A nanobody against a HIT family protein from Neisseriales

The nanobody covered a surface made mostly of loops, along with a short helix near the target's N-terminus, where prolines and other nonpolar residues lay among polar and acidic side chains. All structures and binding effects here were computed from modelled interfaces, and none was measured.

Target: MPIQADCPFCAIAAQAEHPAVMHQNEDWLCLPPLQQEAPGHTLLVSREHYASLQDAPAAIGAGLIGACQWLNRHFALALQSDGFNLLNANGDAAQQSVPHLHLHFLPRRIRDGINAWPKLPGTKNSIEPLPAKEA

Starting nanobody: QVQLQESGGGLVQAGGSLRLSCAASGTTSSKYYSGWYRQAPGKQREWVAGITSGGKTGYADFVKGRFTISRDNAKNTVFLQMNSLKPEDTAVYYCNRFSIYGDKVEFPWGKGTQVTVSS

Co-folded model of the target and the binder:
């Protein structure tokens, strides 16, 4: 109980009517991040509290896939996106800030200016825009 | 760091109204979700109402139609209007905020304000 009471994702997951939730299934919630890095940037948050992906049972995997497929269809209509990145940080070295399993869904469009690929080894980059205009 | 302070609690007769305020200091960000929670003696803290950055609201079933959450971004304050109060609404009411910047989370709580509803 104390860990769940002090975890913001647990607090959201406990409330089916939470206004931030845009989609959910048995094991996952989808909510916009408060600090969007790009249009359609969405969090997938596990309903149950797991510290990271390695702590989660395989049984919730189907729900994750289903939520990703729903988000992909949703943003294909809303943003005319064509593809997405799914990013997940596990542990301090990966810069996981909330010890509750969540992933970042980032819908993509050709030449959208986003570079989701890490730069050189040792660079602390998460997501950076691609150069917007190349001559 | 964001600091939250609740006010507006007190003693009220059943059927009465109170308006709680949650003022934030130490930040100017408008990109946050905020919520009201309550905790009665011997019970777990429970969610009452929430509001998003864009003003979308949600309520627990036990307060729907009676409570209204709102926000004033200019005053950096979130409100809970509580109408038709019942003795079972007696609790300490807490506000919080939830912000995510990259993978960093800020989830501060206020110190709480007592609401007592007499029959």
């Amino acid at each position: 109980m104390p860990i769940q009471a002090d975890c913001p994702f647990c607090a959201i997951a406990a409330q089916a009517e939470h206004p931030a939730v845009m989609h959910q299934n048995e094991d996952w919630l989808c909510l916009p991040p408060l600090q969007q890095e790009a249009p359609g940037h969405t969090l997938l948050v596990s309903r149950e509290h797991y510290a990271s992906l390695q702590d989660a049972p395989a049984a919730i995997g189907a729900g994750l896939i289903g939520a990703c497929q729903w988000l992909n269809r949703h943003f294909a209509l809303a943003l005319q996106s064509d593809g997405f990145n799914l990013l997940n940080a596990n542990g301090d070295a990966a810069q996981q800030s909330v010890p509750h399993l969540h992933l970042h869904f980032l819908p993509r469009r050709i030449r959208d200016g986003i570079n989701a690929w890490p730069k050189l080894p040792g660079t602390k980059n998460s997501i950076e825009p691609l150069p917007a205009k190349e001559a | 760091q964001v600091q939250l302070q609740e006010s507006g609690g007190g003693l009220v007769q059943a059927g009465g109204s109170l308006r709680l305020s949650c003022a934030a200091s130490g930040t100017t960000s408008s990109k946050y979700y905020s919520g009201w929670y309550r905790q009665a003696p011997g019970k777990q803290r429970e969610w009452v109402a929430g509001i998003t950055s864009g003003g979308k609201t949600g309520y627990a079933d036990f307060v729907k139609g009676r409570f209204t959450i709102s926000r004033d971004n200019a005053k950096n304050t979130v409100f809970l209007q509580m109408n038709s109060l019942k003795p079972e609404d007696t609790a300490v009411y807490y506000c919080n905020r939830f912000s995510i910047y990259g993978d960093k989370v800020e989830f501060p709580w206020g110190k709480g304000t007592q609401v007592t509803v007499s029959s």

Numbering runs sequentially along each chain, not by an antibody scheme. Every swap was made in the binder, on the best design so far, called the parent.

1. D103→F replaced a CDR3 aspartate that grazed target S97. Of the two, the parent was predicted to be by far the better binder. The variant had no reliable pose, and the aspartate's slight contact did not explain why.

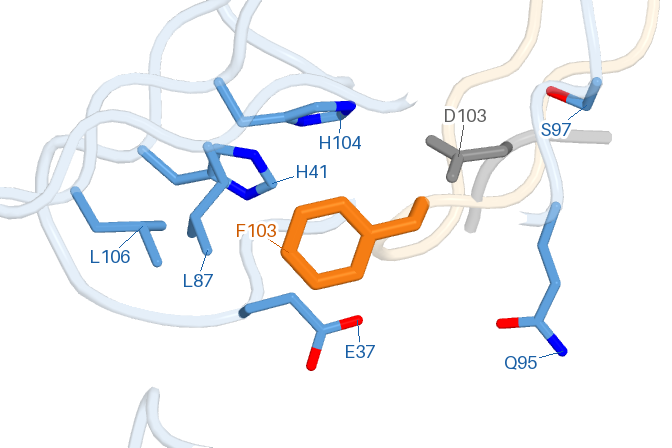
D103→F, with the old side chain gray, the new one orange and target residues, including Q95 and S97, blue. In every panel, a dashed line is a polar contact in that particular model; the text goes by what most predictions agree on, which may be fewer bonds.

2. Y101→R removed a CDR3 ring that rested on target Q35. Carrying it, the nanobody was predicted to bind more strongly, and it became the parent. The arginine found no stable partner, but binder W47, V105 and F107 picked up target P19, P8 and A11, respectively. Binder K64 lost its salt bridge to target E17, and binder F98 left target I12. The benefit may have come from the interface resettling.

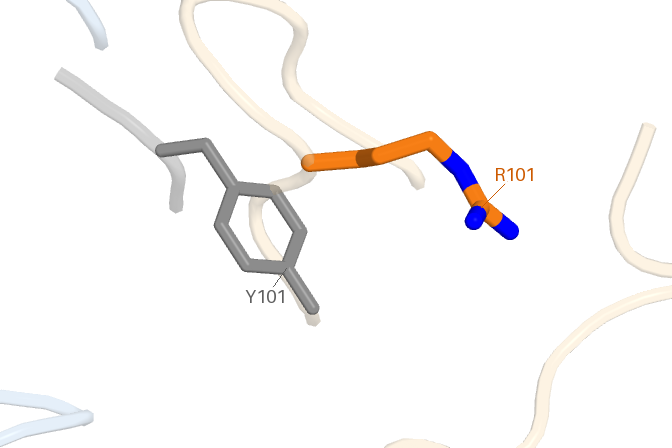
Y101→R, with the old binder overlaid on the new pose and no target residue close enough to draw.

3. G50→V/K56→F changed two CDR2 residues at target P19: the glycine brushed it, while the lysine lay against it and hydrogen-bonded to its backbone. The pair was predicted to underperform the parent badly. No dependable pose emerged. Crowding at 50 or loss of the lysine's bond could have been responsible.

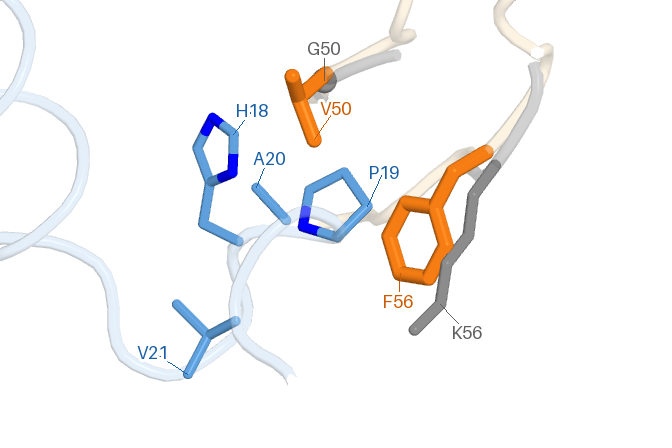
G50→V/K56→F, overlaid on the parent's pose beside target H18, P19, A20 and V21.

4. D103→F/V105→Y replaced the aspartate near target S97 and a CDR3 valine lying on target P8 and V98. Predicted recognition improved, and both swaps were kept. F103 settled on target Q95. Y105 retained the valine's contacts, reached target P99 and hydrogen-bonded to the backbone of target D6, while binder F98 gained target V98. Aromatic rings stack well on prolines, which may explain part of the gain. Since D103→F alone had fared badly, it perhaps needed Y105, R101 or both.

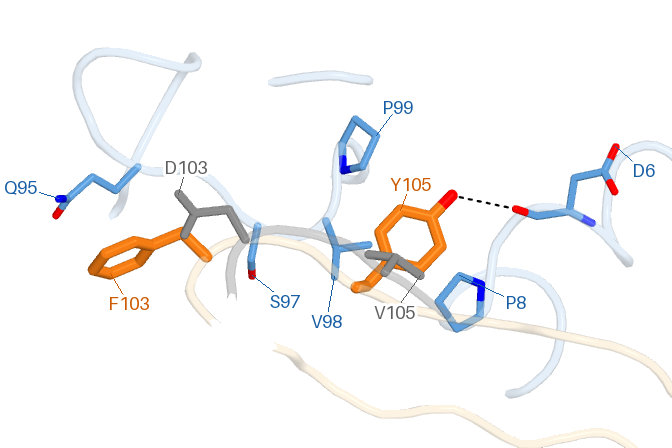
D103→F/V105→Y against target D6, P8, Q95, S97, V98 and P99.

5. Y33→W enlarged a CDR1 residue that touched target I12, A20 and L34 and hydrogen-bonded to the backbone of target P32. The parent was the better predicted binder of the two. Tryptophan added packing on target L31 and P32, and binder I100 reached target S97, but the hydrogen bond disappeared. The larger ring may have been an awkward fit despite touching more.

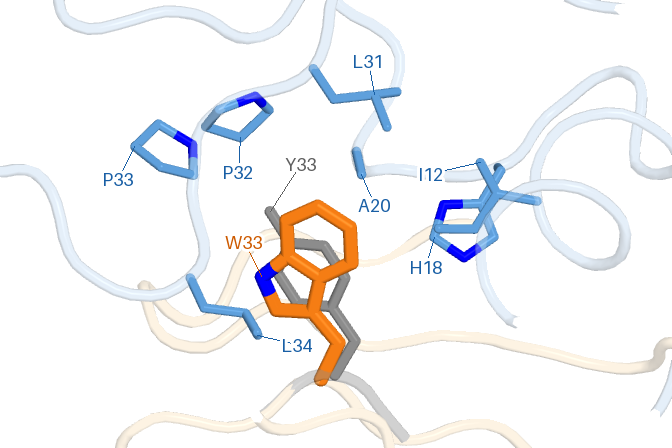
Y33→W among target I12, A20, L31, P32 and L34.

6. Y33→R put a positive charge in place of the same tyrosine, among those nonpolar target residues. With it, the nanobody was expected to bind far more weakly. Arginine kept the bond to target P32 and the contacts with A20 and L34, but lost I12. Binder Y37 and W47 gained hydrogen bonds to target Q15. Partly burying an unpaired charge probably cost more than those bonds returned.

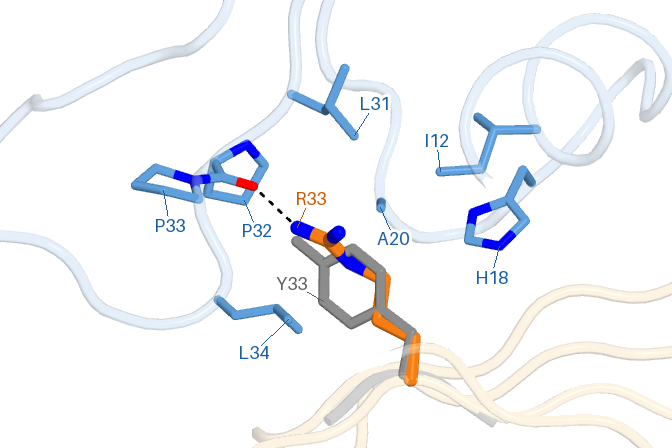
Y33→R beside target I12, A20, P32 and L34.

7. Y33→V/T57→S shrank that tyrosine, still bonded to target P32, and a CDR2 threonine that skimmed target P19. This design was predicted to outperform the parent and replaced it. V33 only brushed target H18 and L34, and S57 stayed marginal, but binder Y105 gained a backbone-to-backbone hydrogen bond with target S97. Less bulk at 33 may have let CDR3 seat better, though neither swap was tested alone.

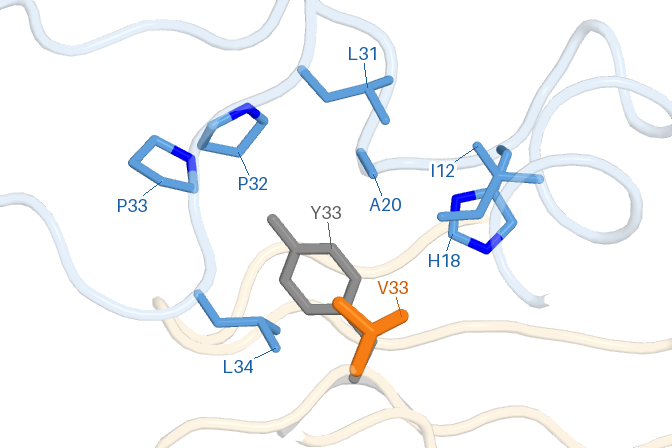
Y33→V near target I12, H18, A20, P32 and L34.

8. F107→L removed a CDR3 ring spread across target D6, C7, P8 and A11. Modelled recognition was far poorer than the parent's. The variant could not be placed with confidence. Leucine is hydrophobic too, so this patch probably needed the broad, flat face of the ring.

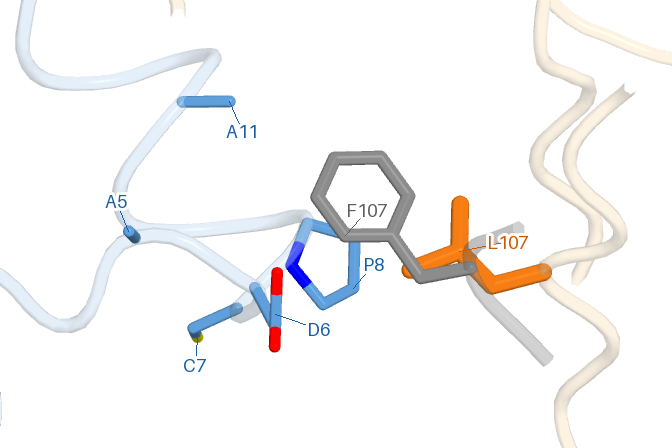
F107→L beside target A5, D6, C7, P8 and A11.

9. V33→M lengthened the valine that lightly touched target H18 and L34. Neither design was clearly the better binder in the prediction, so valine stayed. Methionine packed against target A20 and L34, and binder K31 against target Q35. A flexible nonpolar chain apparently fitted here, but the added contact brought no evident benefit.

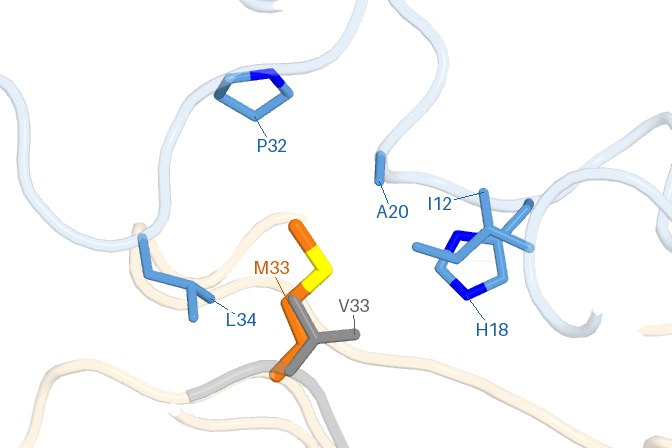
V33→M near target I12, H18, A20, P32 and L34.

10. S53→E/S99→P replaced a CDR2 serine hydrogen-bonded to the backbone of target L34 and a CDR3 serine that grazed the same residue. Carrying both, the nanobody was predicted to be a much weaker binder. It had no convincing pose. Glutamate lacks serine's hydroxyl donor, and proline could have distorted CDR3, so either was a plausible cause.

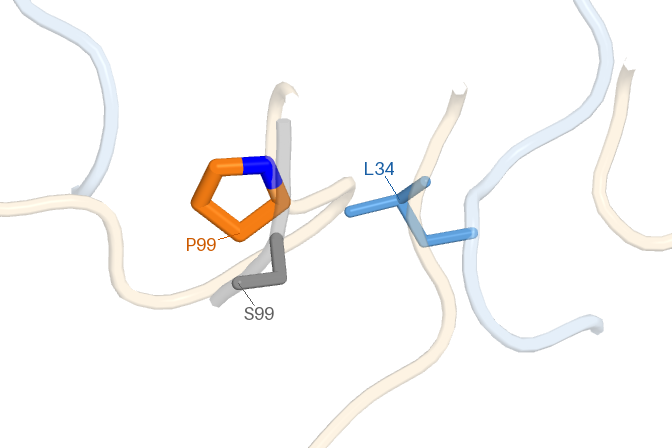
S99→P, overlaid on the parent's pose next to target L34.

11. K31→R/K56→F changed a CDR1 lysine at the edge of target L34 and Q35, and the lysine lying on target P19. The pair fell far short of the parent in predicted binding. No pose could be trusted. K56→F had now appeared in two such designs, making it a suspect, although it always had a companion swap.

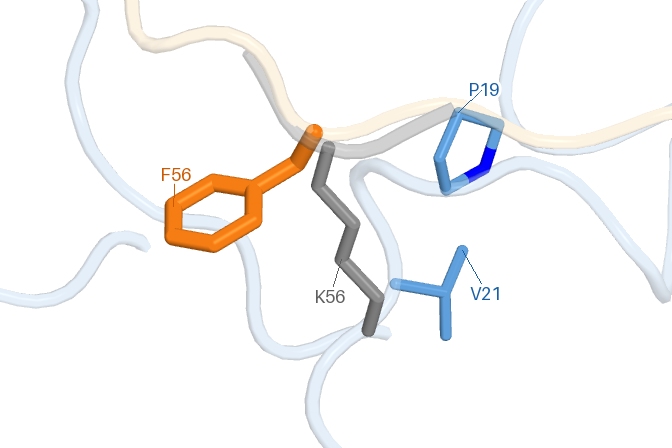
K56→F, overlaid on the parent's pose near target P19 and V21.

12. K31→L/F103→Y altered the lysine bordering target L34 and Q35 and added a hydroxyl to the ring on target Q95. Recognition was computed to be much poorer. L31 packed on target L34 and Q35, but Y103 merely skimmed target Q95 and S97, and binder Y105 lost its backbone bond to S97. CDR3 may have been unseated, though the blame could not be assigned to one swap.

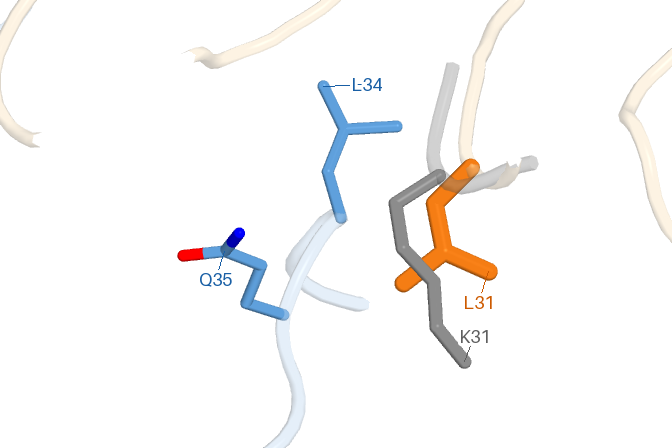
K31→L beside target L34 and Q35.

13. T52→S took a methyl group from a CDR2 residue nestled against target P19 and A20. Between the two, the prediction strongly favored the parent. The variant lacked a reliable pose. That methyl probably filled a small nonpolar space or helped hold the loop's shape.

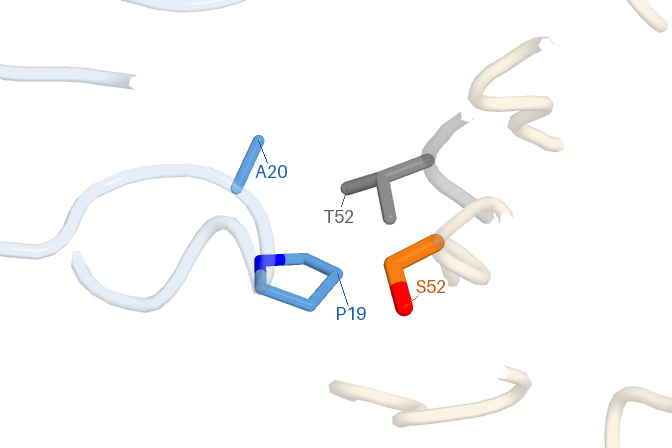
T52→S against target P19 and A20.

14. Y105→M replaced the tyrosine that lay on target P8, V98 and P99 and hydrogen-bonded to the backbones of target D6 and S97. With methionine, binding was expected to be far weaker. No confident placement was found. Methionine, like the original valine, offered neither a ring nor a hydroxyl, and this site probably rewarded one or both.

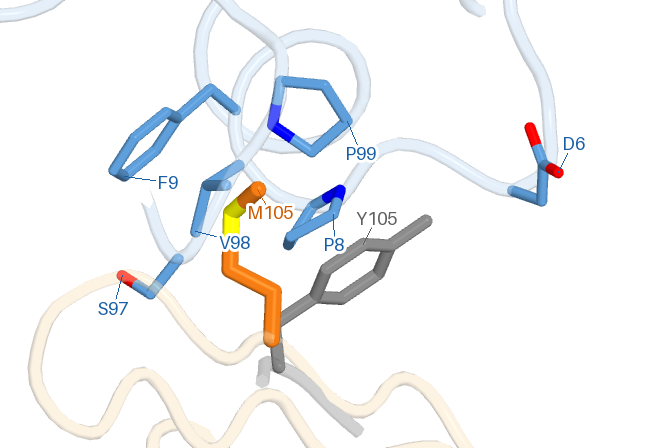
Y105→M, overlaid on the parent's pose among target D6, P8, F9, S97, V98 and P99.

15. F103→D/Y105→V restored the starting residues in place of the rings on target Q95 and on target P8, V98 and P99. The reversion was predicted to underperform the parent by a wide margin. D103 made a backbone hydrogen bond to target S97, and V105 still touched target P8 and V98. However, the contacts with target D6, Q95 and P99 vanished from these positions, and binder F98 left target V98. The smaller pair probably left this surface poorly covered.

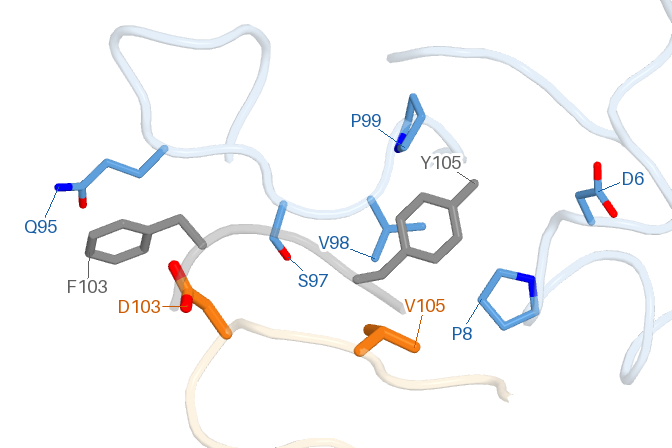
F103→D/Y105→V against target D6, P8, Q95, S97, V98 and P99.

The best overall was design 7, carrying Y33→V/T57→S/Y101→R/D103→F/V105→Y. It had a confidently modelled interface and was predicted to bind far better than the starting nanobody.

Final nanobody: QVQLQESGGGLVQAGGSLRLSCAASGTTSSKYVSGWYRQAPGKQREWVAGITSGGKSGYADFVKGRFTISRDNAKNTVFLQMNSLKPEDTAVYYCNRFSIRGFKYEFPWGKGTQVTVSS

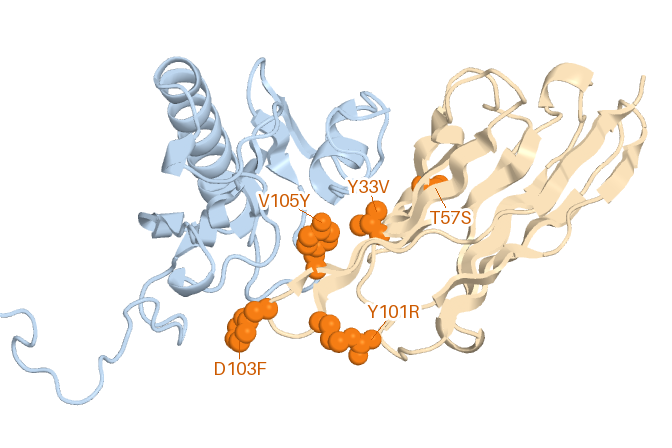
The final complex, with the target pale blue, the binder pale orange and side chains that differ from the start as orange spheres.

For this target, the predictions favored an aromatic CDR3: F107 over target D6 to P8 and A11, and Y105 against target P8, V98 and P99, accompanied by F103 on target Q95. Arginine was preferred to tyrosine at binder position 101, valine or methionine suited 33, and threonine suited 52, against target P19 and A20. Binder S53 and K56 seemed worth keeping, though they were changed only in pairs. Binder F98, W47 and the K64 salt bridge to target E17 also featured in the final interface but went untested. The predictions argued against tryptophan or arginine at 33, trimming T52, giving up the rings at 105 or 107, and assuming that more contacts mean tighter binding.